# Residue replacements in a minibinder against an HMA domain

The starting design was a 94-residue helical minibinder directed at an HMA domain-containing protein. All structures and binding outcomes described here were computed, not measured.

Target sequence: MSTSTFTVSGMTCGHCVSSVREEVEGIPGVTSVEVDLPTGKLTVTADTPVDSEAVSKAVAEAGYSVTAS

Starting design: SAMRRLIMKILRQIRRDIREARGMSERRRRREARLLVAHILHRVAFAIKRRPDEADALREMYDRLKDFAEEAADMDVEDFLREMMDILEEFANR

The predicted pose of the binder on its target:
């Protein structure tokens, strides 16, 4: 079990959060996804460490961007 | 196609919003619908940049959705959202 944290830019409402969660949940091996709208923090829990590129692609599918941290 | 996959995801969002709105006041339903439309247009605009091979079709869809949202400001929220779905389905079938 692995937990990774990302910062997502551009989210402004619950619909944004829902899209990001849904796309990231679709990554194989992901077991839970937490999104904090005020901070833009995305926390991904998975069976094995998630590929950061896969997370970036999923976030982009939702219409947003992962910022380097 | 990438455009068709995007449309199906947006349709799922709209269906969820319709379902959740049935428990809301009219004022709240309108606010949530306005936020959802803004999110949808943003998502399509983002796709235009990422998908140059589908950009013309995505831009046409963007304009149709935006124009409808402006025309239909006083429409019943559920009827508005279902018409948005009809527009999206039209593009998914191209």
């Amino acid at each position: 079990m692995s937990t990774s944290t990302f910062t997502v830019s551009g989210m402004t409402c619950g619909h944004c959060v829902s899209s990001v969660r849904e796309e990231v949940e679709g990554i194989p091996g992901v077991t839970s996804v937490e999104v904090d709208l005020p901070t833009g923090k995305l926390t991904v829990t998975a069976d094995t460490p998630v590929d950061s590129e896969a997370v970036s692609k999923a976030v982009a599918e939702a219409g947003y961007s992962v910022t380097a941290s | 196609s990438a455009m068709r996959r995007l449309i199906m995801k947006i349709l799922r969002q709209i269906r969820r919003d319709i379902r959740e709105a049935r428990g809301m006041s009219e004022r709240r339903r309108r606010r949530e619908a306005r936020l959802l439309v803004a999110h949808i247009l943003h998502r399509v605009a983002f796709a235009i940049k990422r998908r140059p091979d589908e950009a013309d079709a995505l831009r046409e869809m963007y304009d149709r959705l935006k124009d409808f949202a402006e025309e239909a400001a006083d429409m019943d929220v559920e009827d508005f959202l279902r018409e948005m779905m009809d527009i999206l389905e039209e593009f998914a079938n191209r």

The binder faced the target with its first two helices. On helix 1, K9 formed salt bridges with target E23 and E61, R12 paired with E22, and Q13 hydrogen-bonded to S19. Helix 2 ran from target C13 and H15, past S19, to the stretch from A60 to Y64, where a helix ends in a loop. Just beyond helix 2, binder R51 paired with target E61.

Each mutant was made from the best design so far, called the parent, and compared with it.

## R12K + L35V

Binder R12 formed a salt bridge with target E22, and L35 lay against target C13. Predicted affinity was far lower for the mutant, and no reliable binding mode emerged. Both replacements keep the chemical class but shorten the side chain, so lost reach at either site may have been responsible.

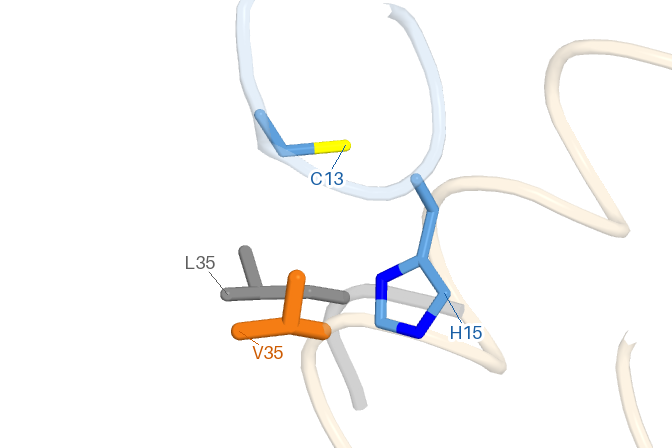
L35V near target C13 and H15, with the old side chain in gray, the new one in orange and target residues in blue. In every panel, a dashed line is a polar contact in that particular model; the description keeps to bonds found in a majority of the models.

## H39W

Binder H39, in the middle of helix 2, rested against target H15 and Y64 and hydrogen-bonded to S19 and Y64. Tryptophan was predicted to be strongly deleterious, leaving the binder without a well-defined position. Its larger ring probably could not fit this space or reproduce histidine's hydrogen bonds.

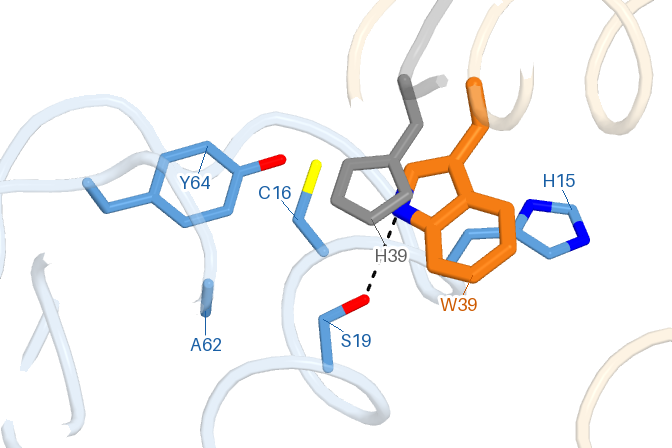
H39W among target H15, C16, S19, A62 and Y64.

## L58M + M85L

Neither L58, on binder helix 3, nor M85, on helix 4, touched the target consistently. The mutant was predicted to bind better and became the parent. The new residues also stayed out of the interface, so contacts do not explain the gain; a change in the binder's internal packing is one possibility.

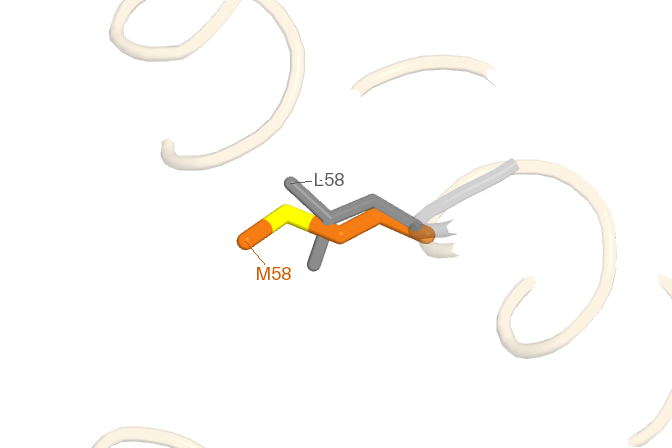
L58M, with no target residue close enough to be drawn.

## L35I + L36M + R43Q

Binder L35 and L36 touched target C13 and H15, respectively. R43 formed a salt bridge with target E23, hydrogen-bonded to S19 and the E61 backbone, and lay against A62. The calculation strongly disfavored this mutant and could not place it with confidence. Glutamine lacks arginine's charge and length, making R43Q a likely cause, although the leucine replacements may have contributed.

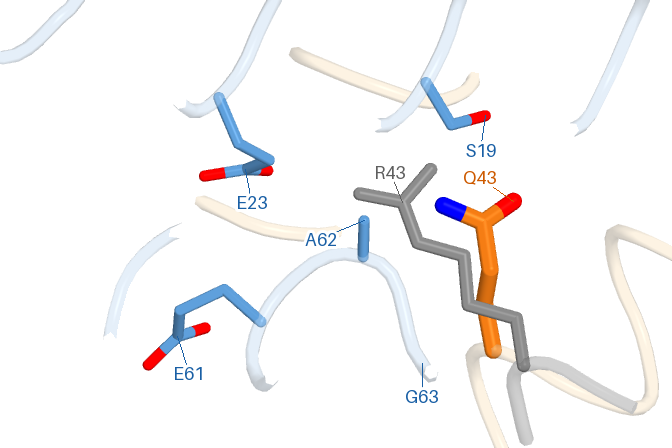
R43Q near target S19, E23, E61, A62 and G63.

## L36E + H42F + R50A

Binder L36 touched target H15, while H42 lay over G63 and Y64 and hydrogen-bonded to the G63 backbone. In this parent, R50 both touched target A60 and paired with E61. Predicted affinity was much lower, with no dependable model of the complex. The replacements put a charge at a nonpolar contact and removed the groups needed for a hydrogen bond and a salt bridge, any of which could have mattered.

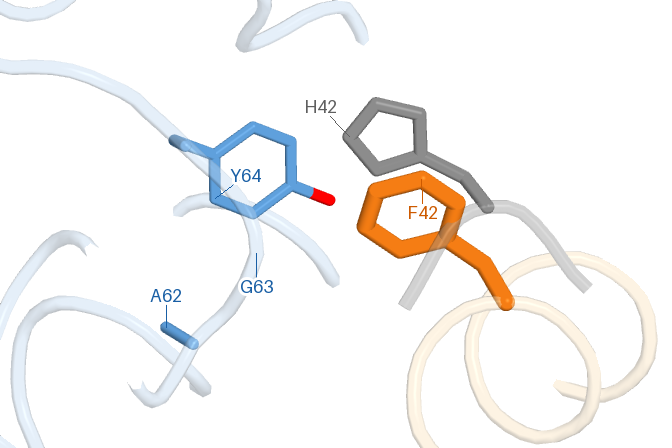
H42F beside target A62, G63 and Y64.

## R12F

This replacement altered only the binder arginine paired with target E22. The mutant was predicted to bind worse. F12 still rested against E22, but a neutral ring cannot form a salt bridge, suggesting that charge was worth more here than nonpolar contact.

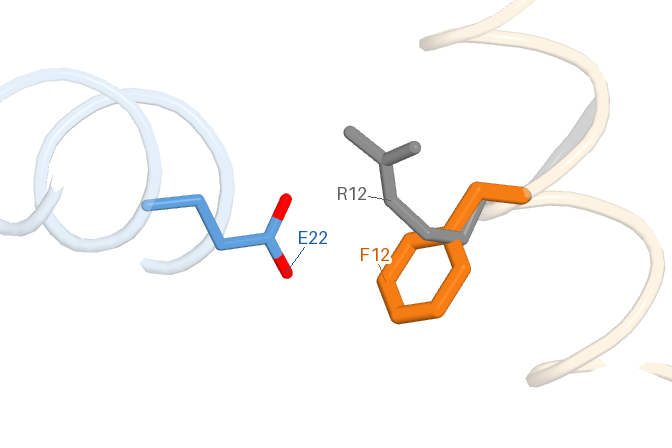
R12F beside target E22.

## E32A + L35M + R43K

Binder E32 hydrogen-bonded to target H15, L35 touched C13, and R43 linked S19, E23, E61 and A62. Together the replacements were predicted to be highly deleterious, and the binding mode became uncertain. Alanine cannot hydrogen-bond through its side chain, and lysine, though positive, cannot span as many partners as arginine's broad guanidinium group. Neither effect was separated from that of L35M.

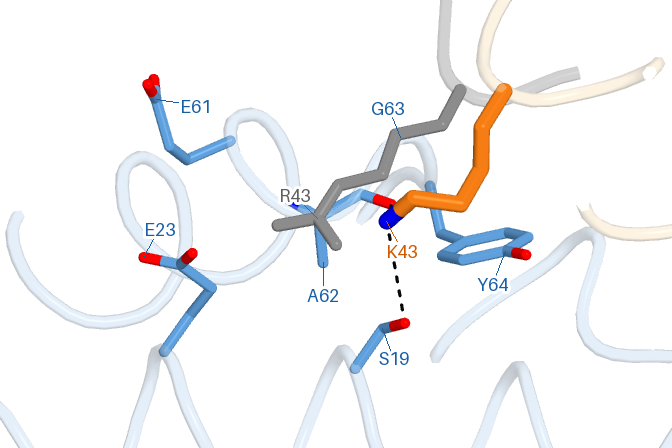
R43K near target S19, E23 and E61 through Y64.

## H39D + H42R + F46H

These binder residues lay on successive turns of helix 2. H39 now touched target C16 as well as H15, S19 and Y64; H42 engaged G63 and Y64; and F46 covered A60, G63 and Y64. The mutant was predicted to bind far worse and had no convincing placement. Charged or more polar side chains probably suited this largely uncharged surface poorly.

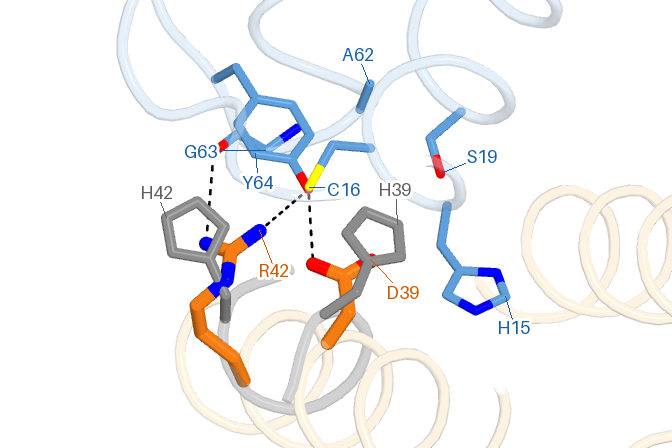
H39D and H42R near target H15, C16, S19, A62, G63 and Y64.

## F46M + A47S + R51Y

Binder F46 covered target A60, G63 and Y64. A47 had no persistent target contact, and in this parent neither did R51. Predicted affinity was higher, and all three replacements were carried forward.

M46 touched only G63, and S47 stayed free of the target, while Y51 lay against E61 and hydrogen-bonded to it. Tyrosine offers both a flat surface and a hydroxyl donor, which may have outweighed the reduced packing at position 46, but no replacement was tested alone.

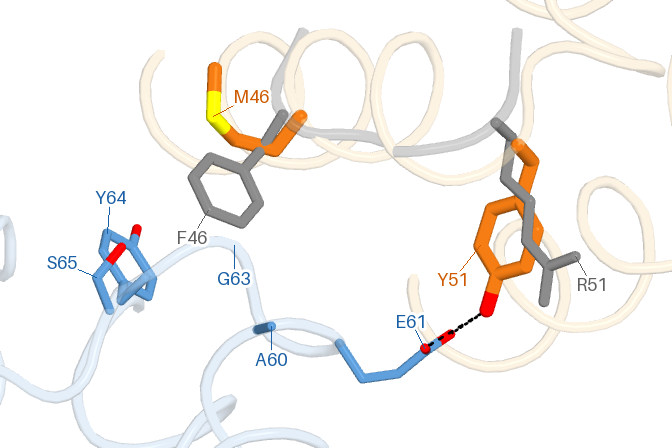
F46M and R51Y near target A60, E61, G63, Y64 and S65.

## L36T + H39W + H42W

Binder L36 touched target H15, and the two histidines supplied packing and hydrogen bonds from H15 and S19 across to G63 and Y64. This combination was heavily disfavored by the calculation, which gave no trustworthy complex. H39W had been predicted to be strongly deleterious by itself and could account for the result, so little was learned about the other two replacements.

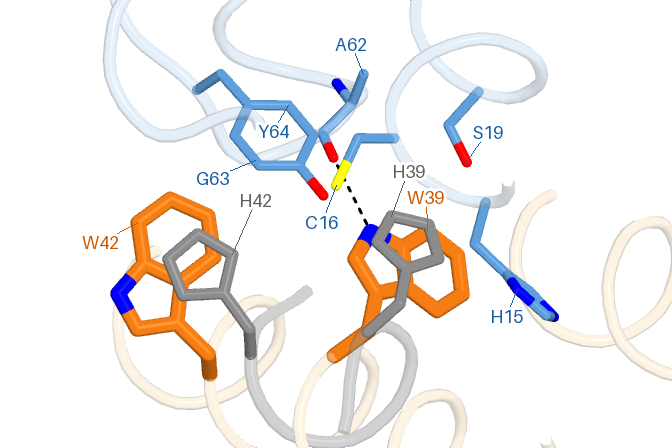
H39W and H42W near target H15, C16, S19, A62, G63 and Y64.

## D17T + R50E

Binder D17, on helix 1, only grazed target H15, whereas R50 touched A60 and formed a salt bridge with E61. Predicted affinity was far lower than the parent's. T17 remained at the fringe of H15, and E50 lost steady contact with the target. The charge reversal was the likelier cause, since it replaced attraction to E61 with possible repulsion.

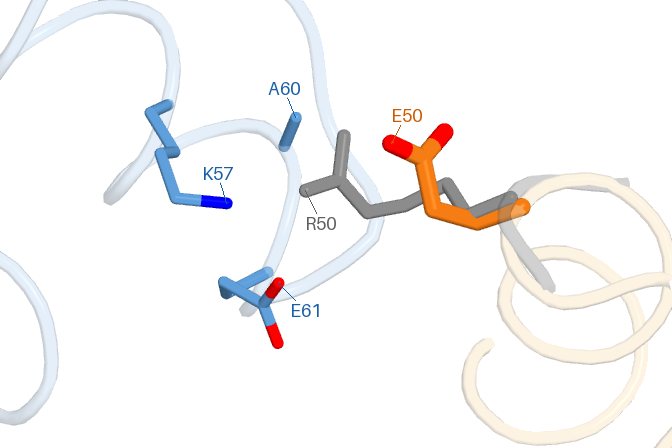
R50E near target K57, A60 and E61.

## Q13Y + H42L + R50I

Binder Q13 hydrogen-bonded to target S19, H42 hydrogen-bonded to the G63 backbone, and R50 paired with E61. The mutant was predicted to bind much worse, and its position on the target was unresolved. Leucine and isoleucine cannot make those polar interactions, and tyrosine may have been too bulky beside S19; their separate effects are unknown.

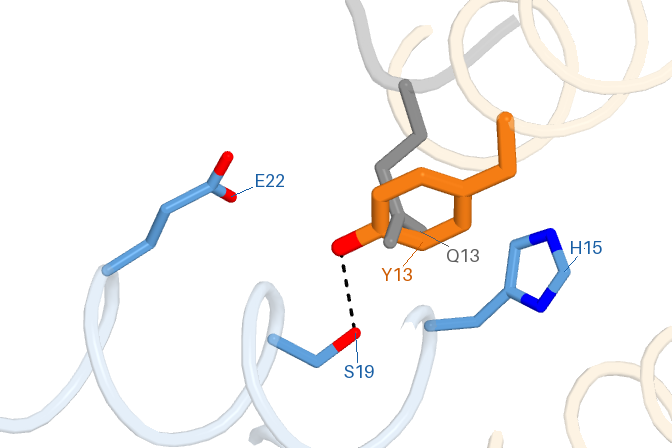
Q13Y near target H15, S19 and E22.

## A2N

A2, at the start of binder helix 1, had no lasting contact with the target. The replacement was predicted to be roughly neutral and was not kept. N2 likewise found no partner, consistent with a position outside the interface.

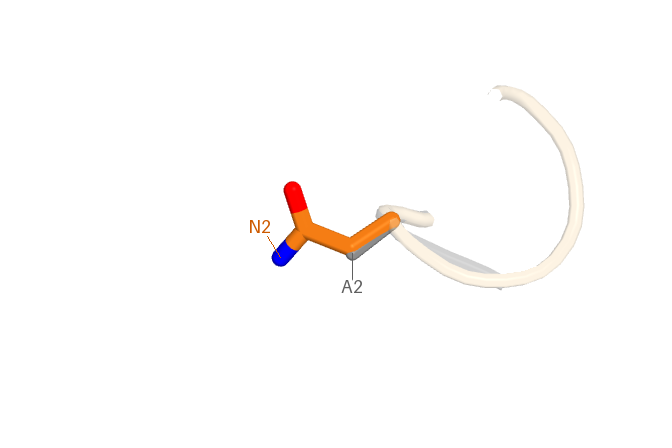
A2N, with no target residue within drawing range.

## K9D + R16Q + D17N

Binder K9 lay against target E23 and formed salt bridges with E23 and E61. R16 and D17 merely brushed target S18 and H15, respectively. The calculation strongly disfavored the mutant and settled on no clear binding mode. Placing aspartate near the target's glutamates probably caused repulsion, though the other replacements cannot be excluded.

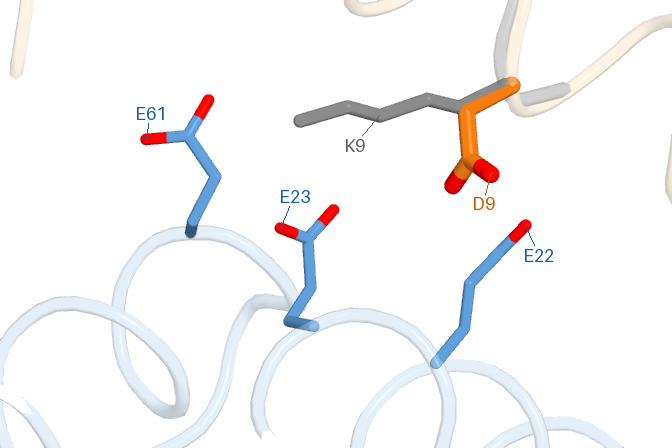
K9D near target E22, E23 and E61, with the mutant laid onto the parent's pose.

## D17F

Here the binder aspartate at the edge of target H15 was replaced on its own. Phenylalanine was predicted to be beneficial, and the mutant became the parent. F17 packed against H15, turning a marginal contact into a substantial one. A large aromatic ring probably covered the histidine better than a short, charged side chain could.

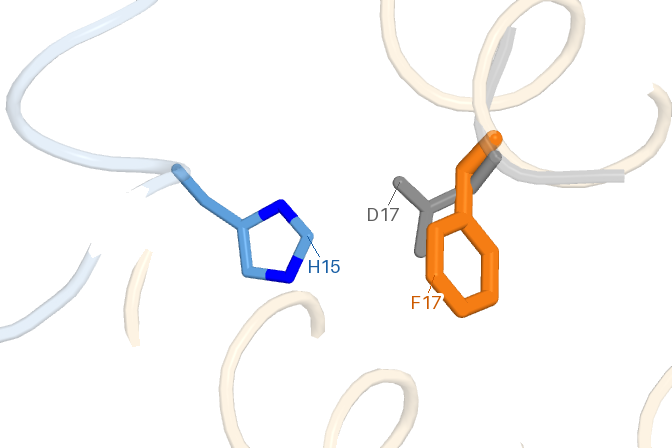
D17F beside target H15.

## K9R + R12E + R43K

In this parent, binder K9 paired with target E23 and R12 with E22, while R43 engaged S19, E23, E61 and A62. Predicted affinity was much lower for the mutant.

R9 kept the salt bridge to E23, but E12 put a negative charge beside E22, and K43 retained only the hydrogen bond to S19. Binder R16 gained a salt bridge with E22, and H39 a hydrogen bond to the H15 backbone. These gains apparently could not offset the repulsion and lost contacts.

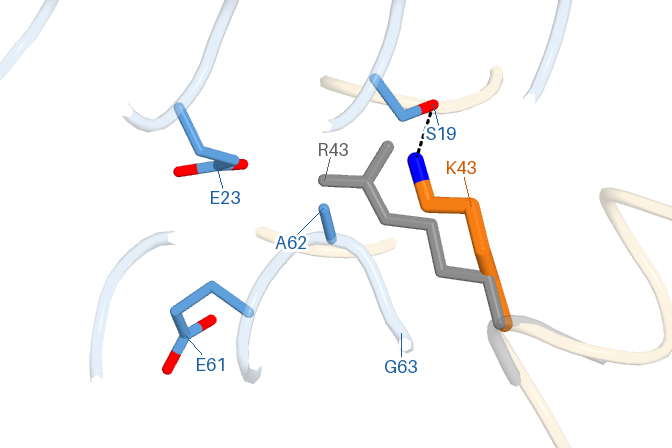
R43K near target S19, E23, E61, A62 and G63.

## R31E + F68Y

Neither R31, on binder helix 2, nor F68, on helix 3, made regular contact with the target. Predicted affinity was essentially unchanged, and the parent was retained. Both new residues stayed clear of the target, which may explain why even a charge reversal was tolerated.

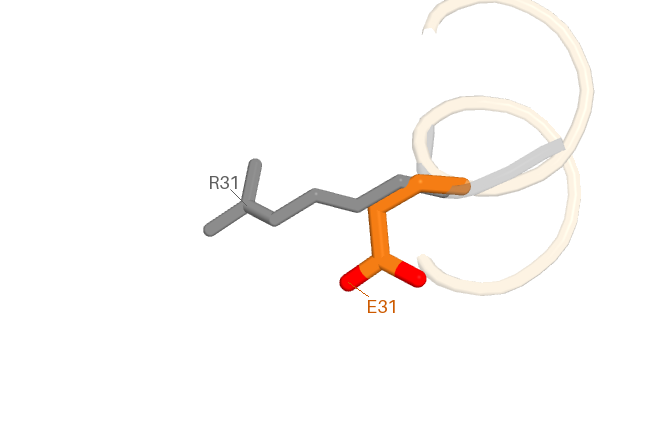
R31E, with no target residue near enough to be shown.

## The final design

The best design carried D17F + F46M + A47S + R51Y + L58M + M85L. It was predicted to bind far better than the starting design, with a confidently modelled interface.

Final design: SAMRRLIMKILRQIRRFIREARGMSERRRRREARLLVAHILHRVAMSIKRYPDEADAMREMYDRLKDFAEEAADMDVEDFLREMLDILEEFANR

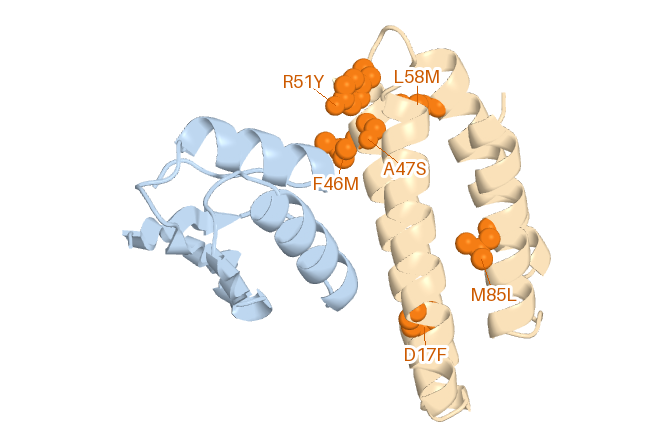
The final complex, with the target in pale blue, the binder in pale orange and side chains that differ from the start as orange spheres.

## What this target wants from a binder

The predictions favored positive side chains facing the target's glutamates: binder K9 and R43 at E23, R12 at E22, and R50 at E61. Arginine appeared especially suitable at position 43, where lysine kept little of the network. Every mutant with an acidic residue at position 9, 12 or 50 was disfavored, although each carried other replacements too.

Along helix 2, the favored designs kept compact, hydrogen-bonding histidines at 39 and 42, facing target S19, G63 and Y64. They also kept leucines at 35 and 36 against C13 and H15, with polar Q13 and E32 hydrogen-bonding to H15 and Q13 also to S19. Most of these positions were changed only in combination, so the clearest thing to avoid is tryptophan at 39.

The calculations favored additional packing at the edges of this core. Phenylalanine at binder position 17, against target H15, was the best-supported gain. Tyrosine at 51, against E61, was favored together with M46 and S47, and the M58 and L85 pair was predicted to help without touching the target.